Interviewer: The target is the PTS system transporter subunit IIABC from Bacillota, possibly a single domain of it: MKNKYEDVAQLIIDGLGGKDNIIDLTHCMTRLRFILKDEKKVNADKLKSIDKVVGVNSTSTQYQVIIGNEVGVVFNAIINKGINTTGDIKSDIKTKIKKIVF

The starting minibinder is: NYEGKISPELKENLLESLETVNITRKNGMASFKVIRDFVSIVVKKHGAKGFIKSISVVYEKHRKEISKRTYELILAAYKDVVRRMQ

The predicted pose of the binder on its target:
């Protein structure tokens, strides 16, 4: 067993209606921020039952799963399961940070 | 204006903390430990003094969206976080 975050990641994907329902994933300090094809496929009660999940929220543009300080570890576990992400955003952010510092 | 004196990063993180606790409370999942964990993230990054000097200003600007109860719980959690650091 690699780690419990693989299990959490799979449960989150399932609660969101599966891989095919997820267009994009980013995260902030505490929240996973998903763009979904169809929010009607989300099982909010299932998501809230997952270990490490402490809330969900739907905005006009995003479906959000609240994790807390472990959000980065959970994010990585999700993208490792083949979830498409604008990973280029992370690389671009690191490049911009280098330019600011140097 | 005092809000303009708060660093953009601190302001963003304080607002996120307020919003996230408010949302977690609406979901019925906001234990005191959860709230304290969220507050601790910001306190560790920005310092206790930065947090407490700025949180009221950020809350007042957003109090139509953030319940007063959420703000009170964050303040109680802040006190506990600071006490544990000593």
């Amino acid at each position: 067993m690699k780690n419990k975050y693989e299990d959490v990641a799979q449960l989150i994907i399932d609660g969101l209606g599966g891989k095919d329902n997820i267009i994009d994933l980013t995260h902030c300090m505490t929240r996973l921020r998903f763009i979904l094809k169809d929010e009607k496929k989300v099982n909010a009660d299932k998501l809230k039952s997952i270990d490490k999940v402490v809330g969900v929220n739907s905005t006009s543009t995003q479906y959000q799963v609240i994790i807390g300080n472990e959000v980065g570890v959970v994010f990585n576990a999700i993208i490792n399961k083949g979830i498409n992400t604008t990973g280029d955003i992370k690389s671009d952010i690191k490049t911009k940070i280098k330019k600011i510092v140097f | 204006n005092y809000e303009g004196k708060i660093s953009p990063e601190l302001k963003e993180n304080l607002l996120e903390s307020l919003e996230t606790v408010n949302i977690t409370r609406k979901n019925g999942m906001a234990s005191f430990k959860v709230i304290r964990d969220f507050v601790s993230i910001v306190v560790k990054k920005h310092g206790a003094k930065g947090f407490i000097k700025s949180i009221s200003v950020v809350y007042e600007k957003h109090r139509k969206e953030i319940s007063k109860r959420t703000y009170e719980l964050i303040l109680a959690a802040y006190k506990d976080v600071v006490r544990r650091m000593q």

All structures and outcomes here are computed predictions about the interface, not measurements.

The first candidate is N27→Q, in the binder's first helix. N27 rests against target K48 and G55 and hydrogen-bonds to the backbone of V56. Would this variant be expected to lose grip?

Designer: Yes, its predicted grip loosens sharply, so the starting design remains our reference for comparison. No reliable bound arrangement emerges. Glutamine keeps the amide but adds a carbon, which may misplace the hydrogen bond in this setting.

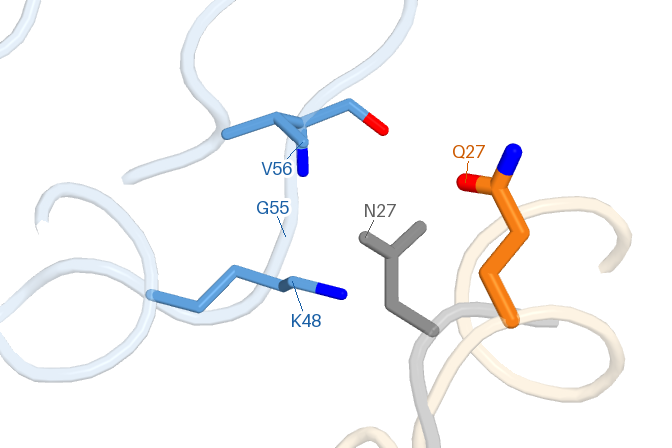
N27→Q overlaid on the reference pose, with the old side chain gray, the new one orange, and target K48, G55 and V56 blue. The close-ups each come from a single predicted structure, whose polar contacts are dashed; the discussion ignores those that don't recur across predictions.

Interviewer: Binder T20, on the same helix, hydrogen-bonds to target T30 and R31 and touches I66. Is the binder worse after T20→N?

Designer: Yes, it is predicted to bind far worse, with no dependable placement. Asparagine can form hydrogen bonds too, but its different reach may not suit this design.

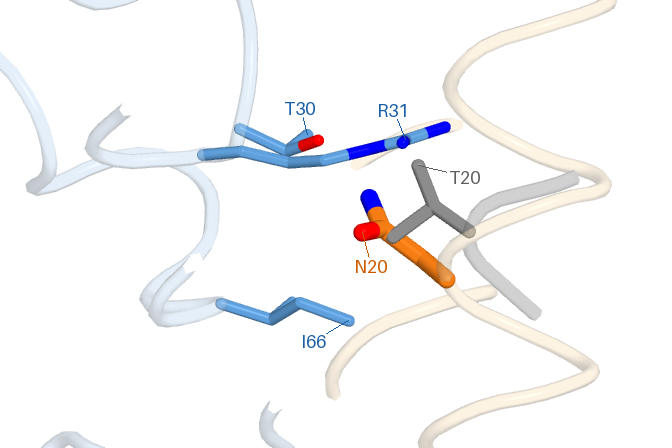
T20→N on the reference pose, with target T30, R31 and I66.

Interviewer: Next come S17→N, T20→H and F38→N together. S17 grazes target M29, T20 bonds to target T30 and R31, and F38, in the second helix, lies against target T30 and G68. How does this candidate stack up?

Designer: Far behind the reference in predicted binding, and without a clear pose. Losing the aromatic ring or disturbing the hydrogen bonds could matter, but the three effects cannot be separated.

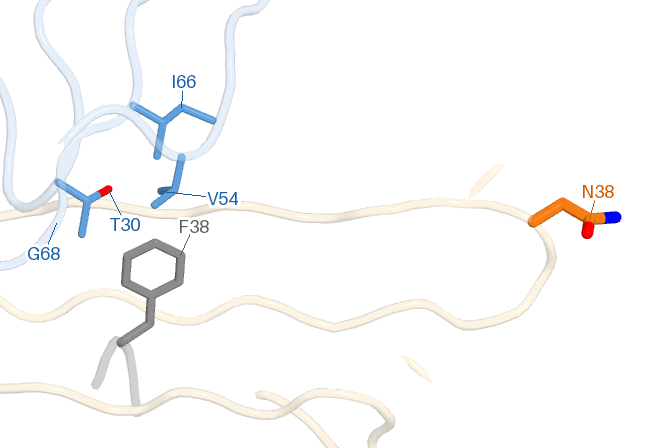
F38→N on the reference pose, with target T30, V54, I66 and G68.

Interviewer: N27→E replaces the amide that bonds to the backbone of target V56. Is it predicted to strengthen or weaken binding?

Designer: To weaken it greatly, leaving the placement uncertain. Target K48 offers a positive charge nearby, but glutamate's charged side chain cannot donate a hydrogen bond, which may matter more.

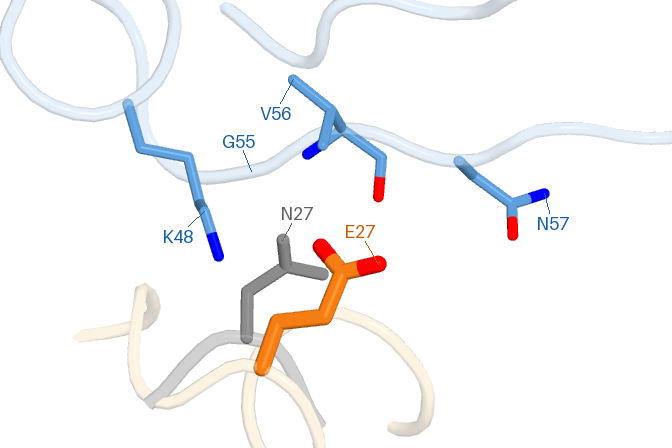
N27→E on the reference pose, with target K48, G55, V56 and N57.

Interviewer: Binder N13, early in the first helix, leans on target M29. Would N13→H lose grip?

Designer: No, its modelled grip tightens, and it becomes the reference. H13 still meets target M29, while binder T20 loses contact with target I66. The flat ring plausibly gives methionine a broader surface than the small amide does.

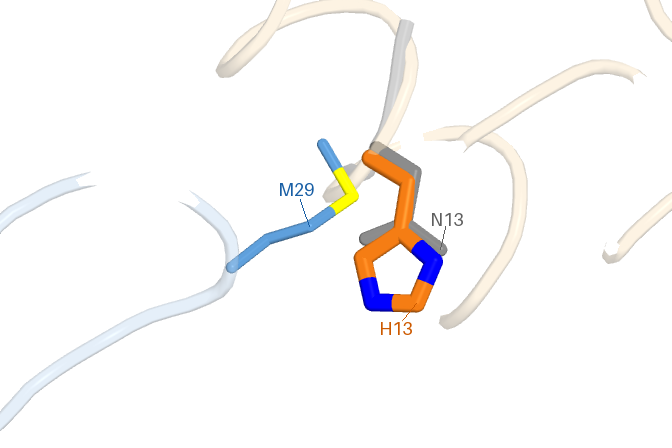
N13→H beside target M29.

Interviewer: Binder I41, in the second helix, touches target M29 and N69. Does I41→W make a worse binder than the new reference?

Designer: Yes, it is predicted to bind worse, so I41 stays. Tryptophan keeps target M29 but loses N69, although binder E16 gains a salt bridge to target R31. The large ring may fit this spot less well than compact isoleucine.

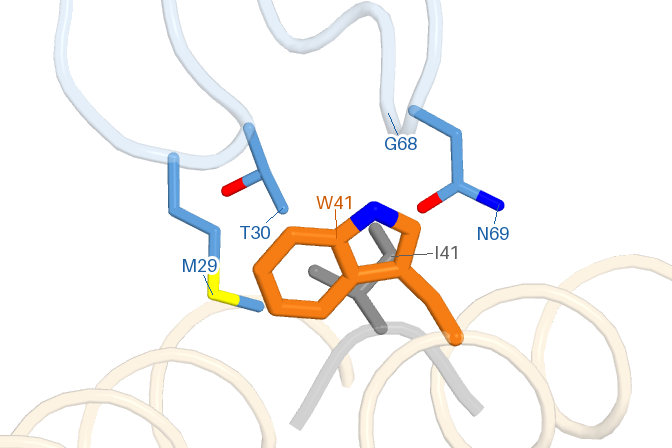
I41→W with target M29, T30, G68 and N69.

Interviewer: Now T20→N appears with H13 present. Here T20 hydrogen-bonds to target T30 and R31 and also sits against T30. How does it compare?

Designer: Far ahead in predicted binding, so the reference now carries H13 and N20. Asparagine keeps both hydrogen-bond partners and reaches target I66. Binder F38 trades target T30 for I66, and binder I41 gains target G68. Meanwhile, binder E16 loses a bond to the backbone of target M29, and binder N27 loses target G55.

Only H13 distinguishes this from the earlier T20→N candidate. It may seat the helix in a way that suits asparagine's reach.

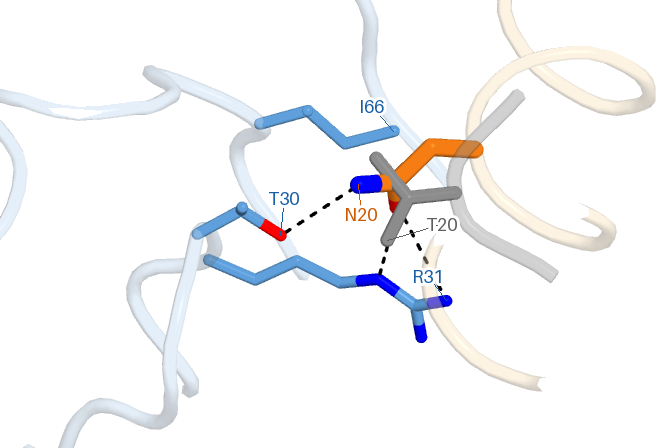
T20→N with target T30, R31 and I66.

Interviewer: Binder T24, in the first helix, contacts target V54. Is T24→I predicted to strengthen or weaken binding?

Designer: Neither; predicted binding stays about the same, and the reference keeps T24. Isoleucine only brushes target V54, G55 and I66, so its extra hydrophobic surface probably adds little.

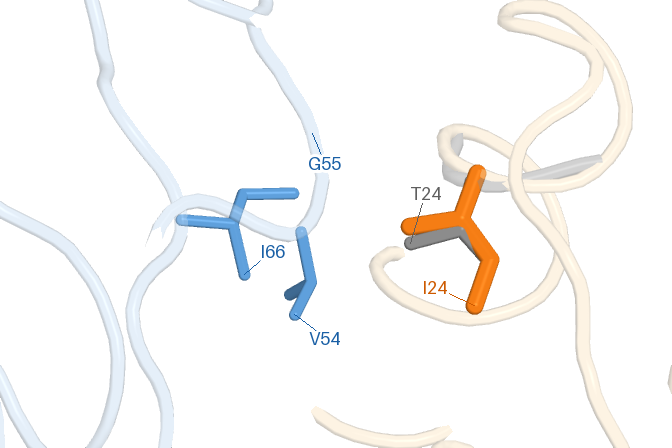
T24→I with target V54, G55 and I66.

Interviewer: In this reference, N27 touches target K48 and bonds to the backbone of V56. Would N27→Q lose grip here?

Designer: Yes, its predicted grip is much looser, with no convincing complex. H13 and N20 are apparently not enough to accommodate the longer amide.

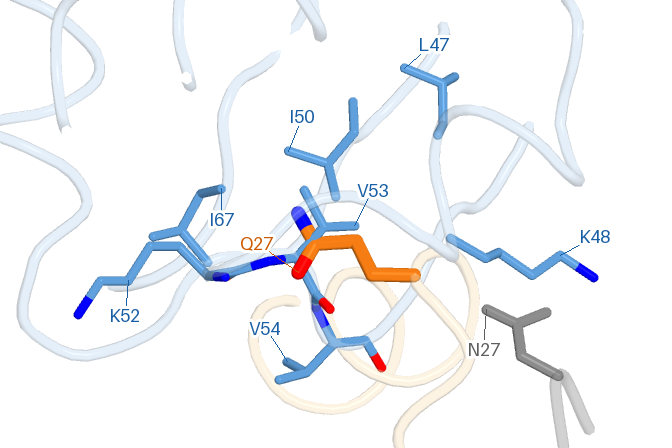
N27→Q on the reference pose, with target residues including K48, V53 and V54.

Interviewer: Binder F38 now nestles against target V54 and I66. Is the binder worse after F38→L?

Designer: Yes, far worse in the prediction, which finds no trustworthy pose. Leucine is hydrophobic too, but may lack the breadth to cover that patch.

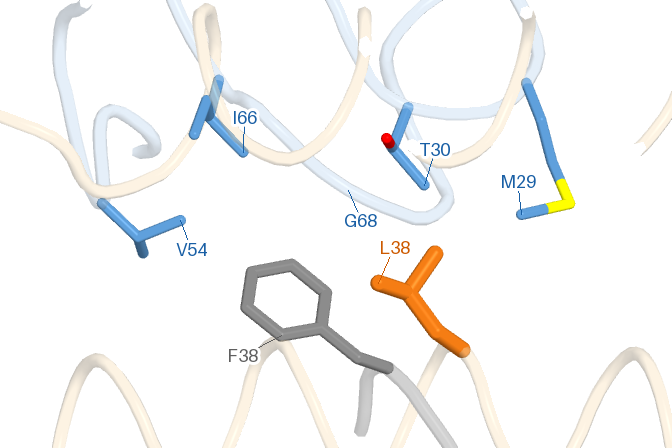
F38→L on the reference pose, with target M29, T30, V54, I66 and G68.

Interviewer: Y71, in the binder's fourth helix, has no consistent contact with the target. Where does Y71→F stand against the reference?

Designer: Far behind on computed binding, with its placement unresolved. The contacts do not explain this. The lost hydroxyl might support the binder's own fold, but that is a guess.

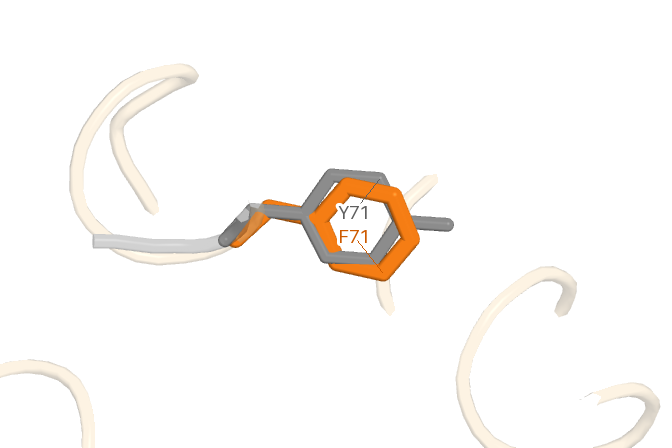
Y71→F on the reference pose, with no target residue close enough to draw.

Interviewer: The binder's own M29 sits in a loop, against target K48 and V54. Is M29→L predicted to strengthen or weaken binding?

Designer: To weaken it severely, with no reliable pose. Branched leucine may be unable to follow the surface as slender, flexible methionine does.

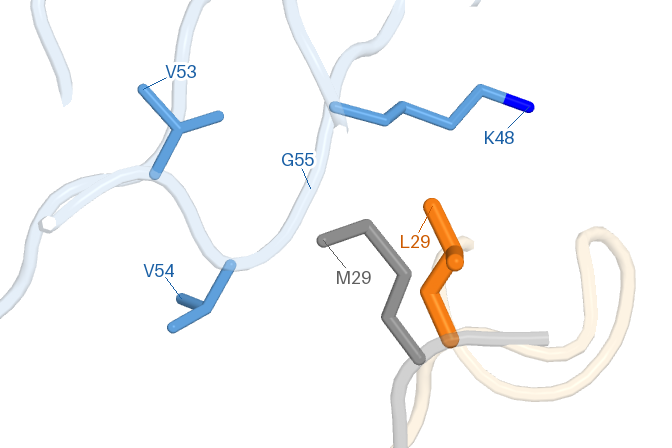
Binder M29→L on the reference pose, with target K48, V53, V54 and G55.

Interviewer: Binder E16, in the first helix, touches target C28 and M29 and hydrogen-bonds to both the backbone and side chain of T30. Would E16→D lose grip?

Designer: Yes, its modelled grip loosens greatly, and its position becomes uncertain. Aspartate keeps the charge but is one carbon shorter, probably too short for those bonds.

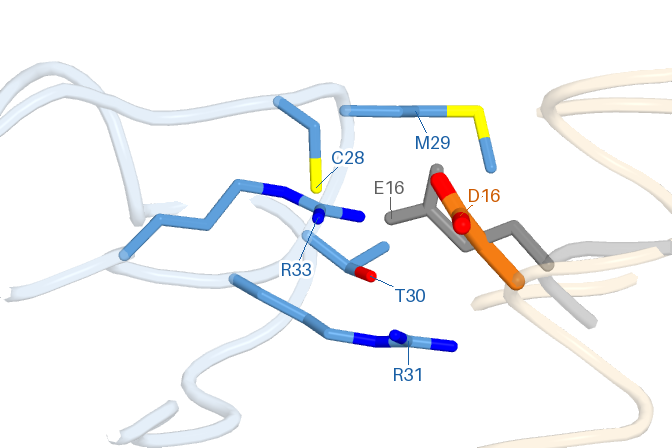
E16→D on the reference pose, with target C28, M29, T30, R31 and R33.

Interviewer: F38→N, this time alone, replaces the ring touching target V54 and I66. Is that a worse binder than the reference?

Designer: Yes, it is expected to bind far worse, and no clear complex emerges. A small polar amide is probably a poor partner for two hydrophobic side chains.

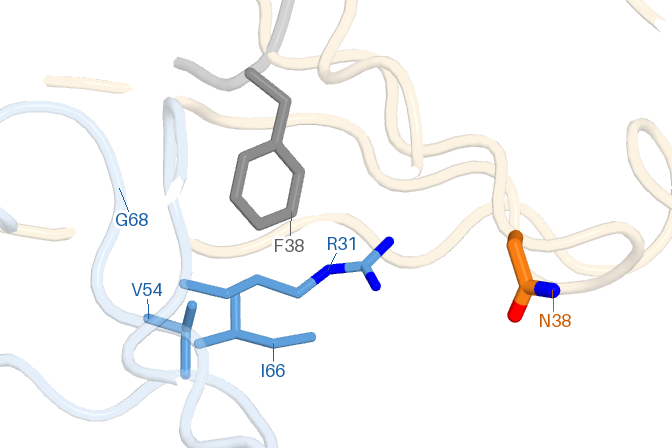
F38→N on the reference pose, with target R31, V54, I66 and G68.

Interviewer: Take E16→T, I23→T and F38→I together. E16 holds the target's C28 to T30 loop, I23 in the first helix meets target N57 and I66, and F38 covers target V54 and I66. How does the combination stack up?

Designer: Far behind in predicted binding, without a dependable pose. All three side chains shrink, plausibly costing both hydrogen bonds and packing, but none can be singled out.

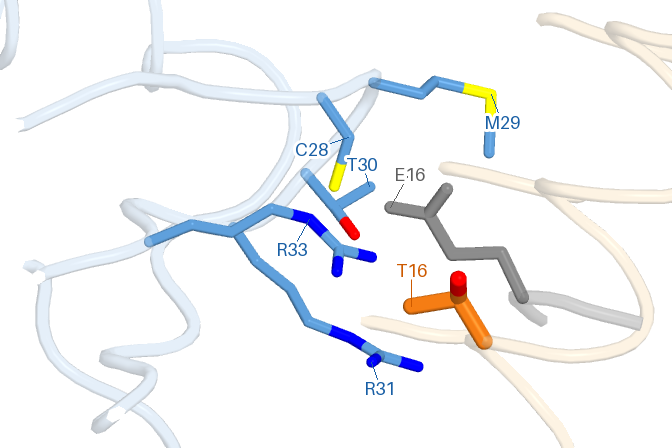
E16→T on the reference pose, with target C28, M29, T30, R31 and R33.

Interviewer: Another candidate combines T24→I, N27→Q and S31→T. T24 touches target V54, N27 meets target K48 and the V56 backbone, and S31, in a binder loop, has no lasting target contact. Is it predicted to strengthen or weaken binding?

Designer: To strengthen it, and all three substitutions enter the reference. Q27 keeps target K48 and the backbone hydrogen bond, and now also presses against V56. Binder F38 regains target T30. I24 only skims target V54, G55 and I66, while binder T31 still makes no regular contact.

Since N27→Q alone fares badly and T24→I alone is neutral, the gain seems to depend on the combination. I24, T31 or both may position the longer glutamine.

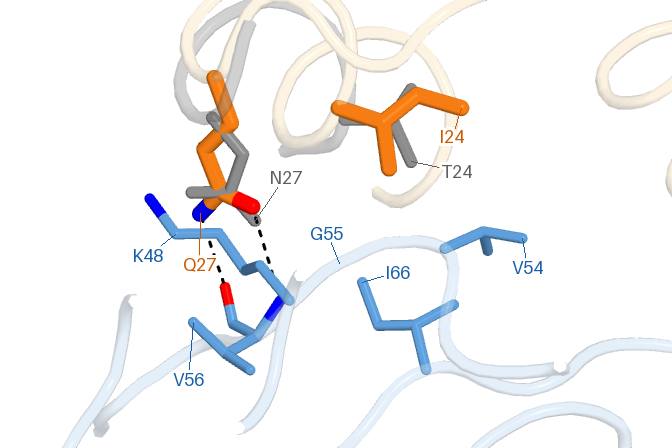
N27→Q and T24→I with target K48, V54, G55, V56 and I66.

Interviewer: Which design is best overall?

Designer: That one, with N13→H, T20→N, T24→I, N27→Q and S31→T. It is predicted to bind far better than the start, and its interface is modelled with confidence.

Its sequence is: NYEGKISPELKEHLLESLENVNIIRKQGMATFKVIRDFVSIVVKKHGAKGFIKSISVVYEKHRKEISKRTYELILAAYKDVVRRMQ

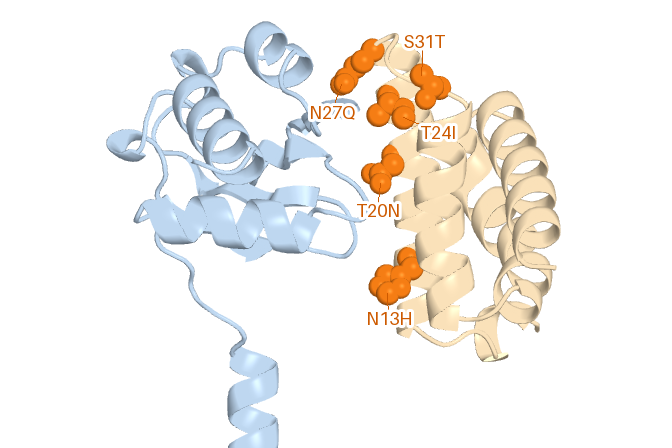
The whole final complex, with the target pale blue, the binder pale orange, and side chains that differ from the start as orange spheres.

Interviewer: What does this target want from a binder?

Designer: Along the first helix, the predictions favor polar side chains of suitable reach. Binder E16 bonds to target T30, N20 bonds to target T30 and R31, and E19 forms a salt bridge with that arginine. An amide at binder position 27 holds the backbone of target V56. Context matters, since N20 is favored only with H13 present, and Q27 only in the candidate that also carries I24 and T31.

They also favor close packing around two patches. Target M29 takes the binder's H13 ring and the compact hydrophobic I41 and V42. The strand surface around target V54 and I66 takes the binder's aromatic F38, aliphatic I23 and V34, and flexible M29.

The predictions argue against shortening binder E16, putting an acid at 27, swapping the F38 ring for something smaller, or placing tryptophan at 41. Even mild-looking binder substitutions are best avoided in two places, M29→L in the loop and Y71→F away from the interface.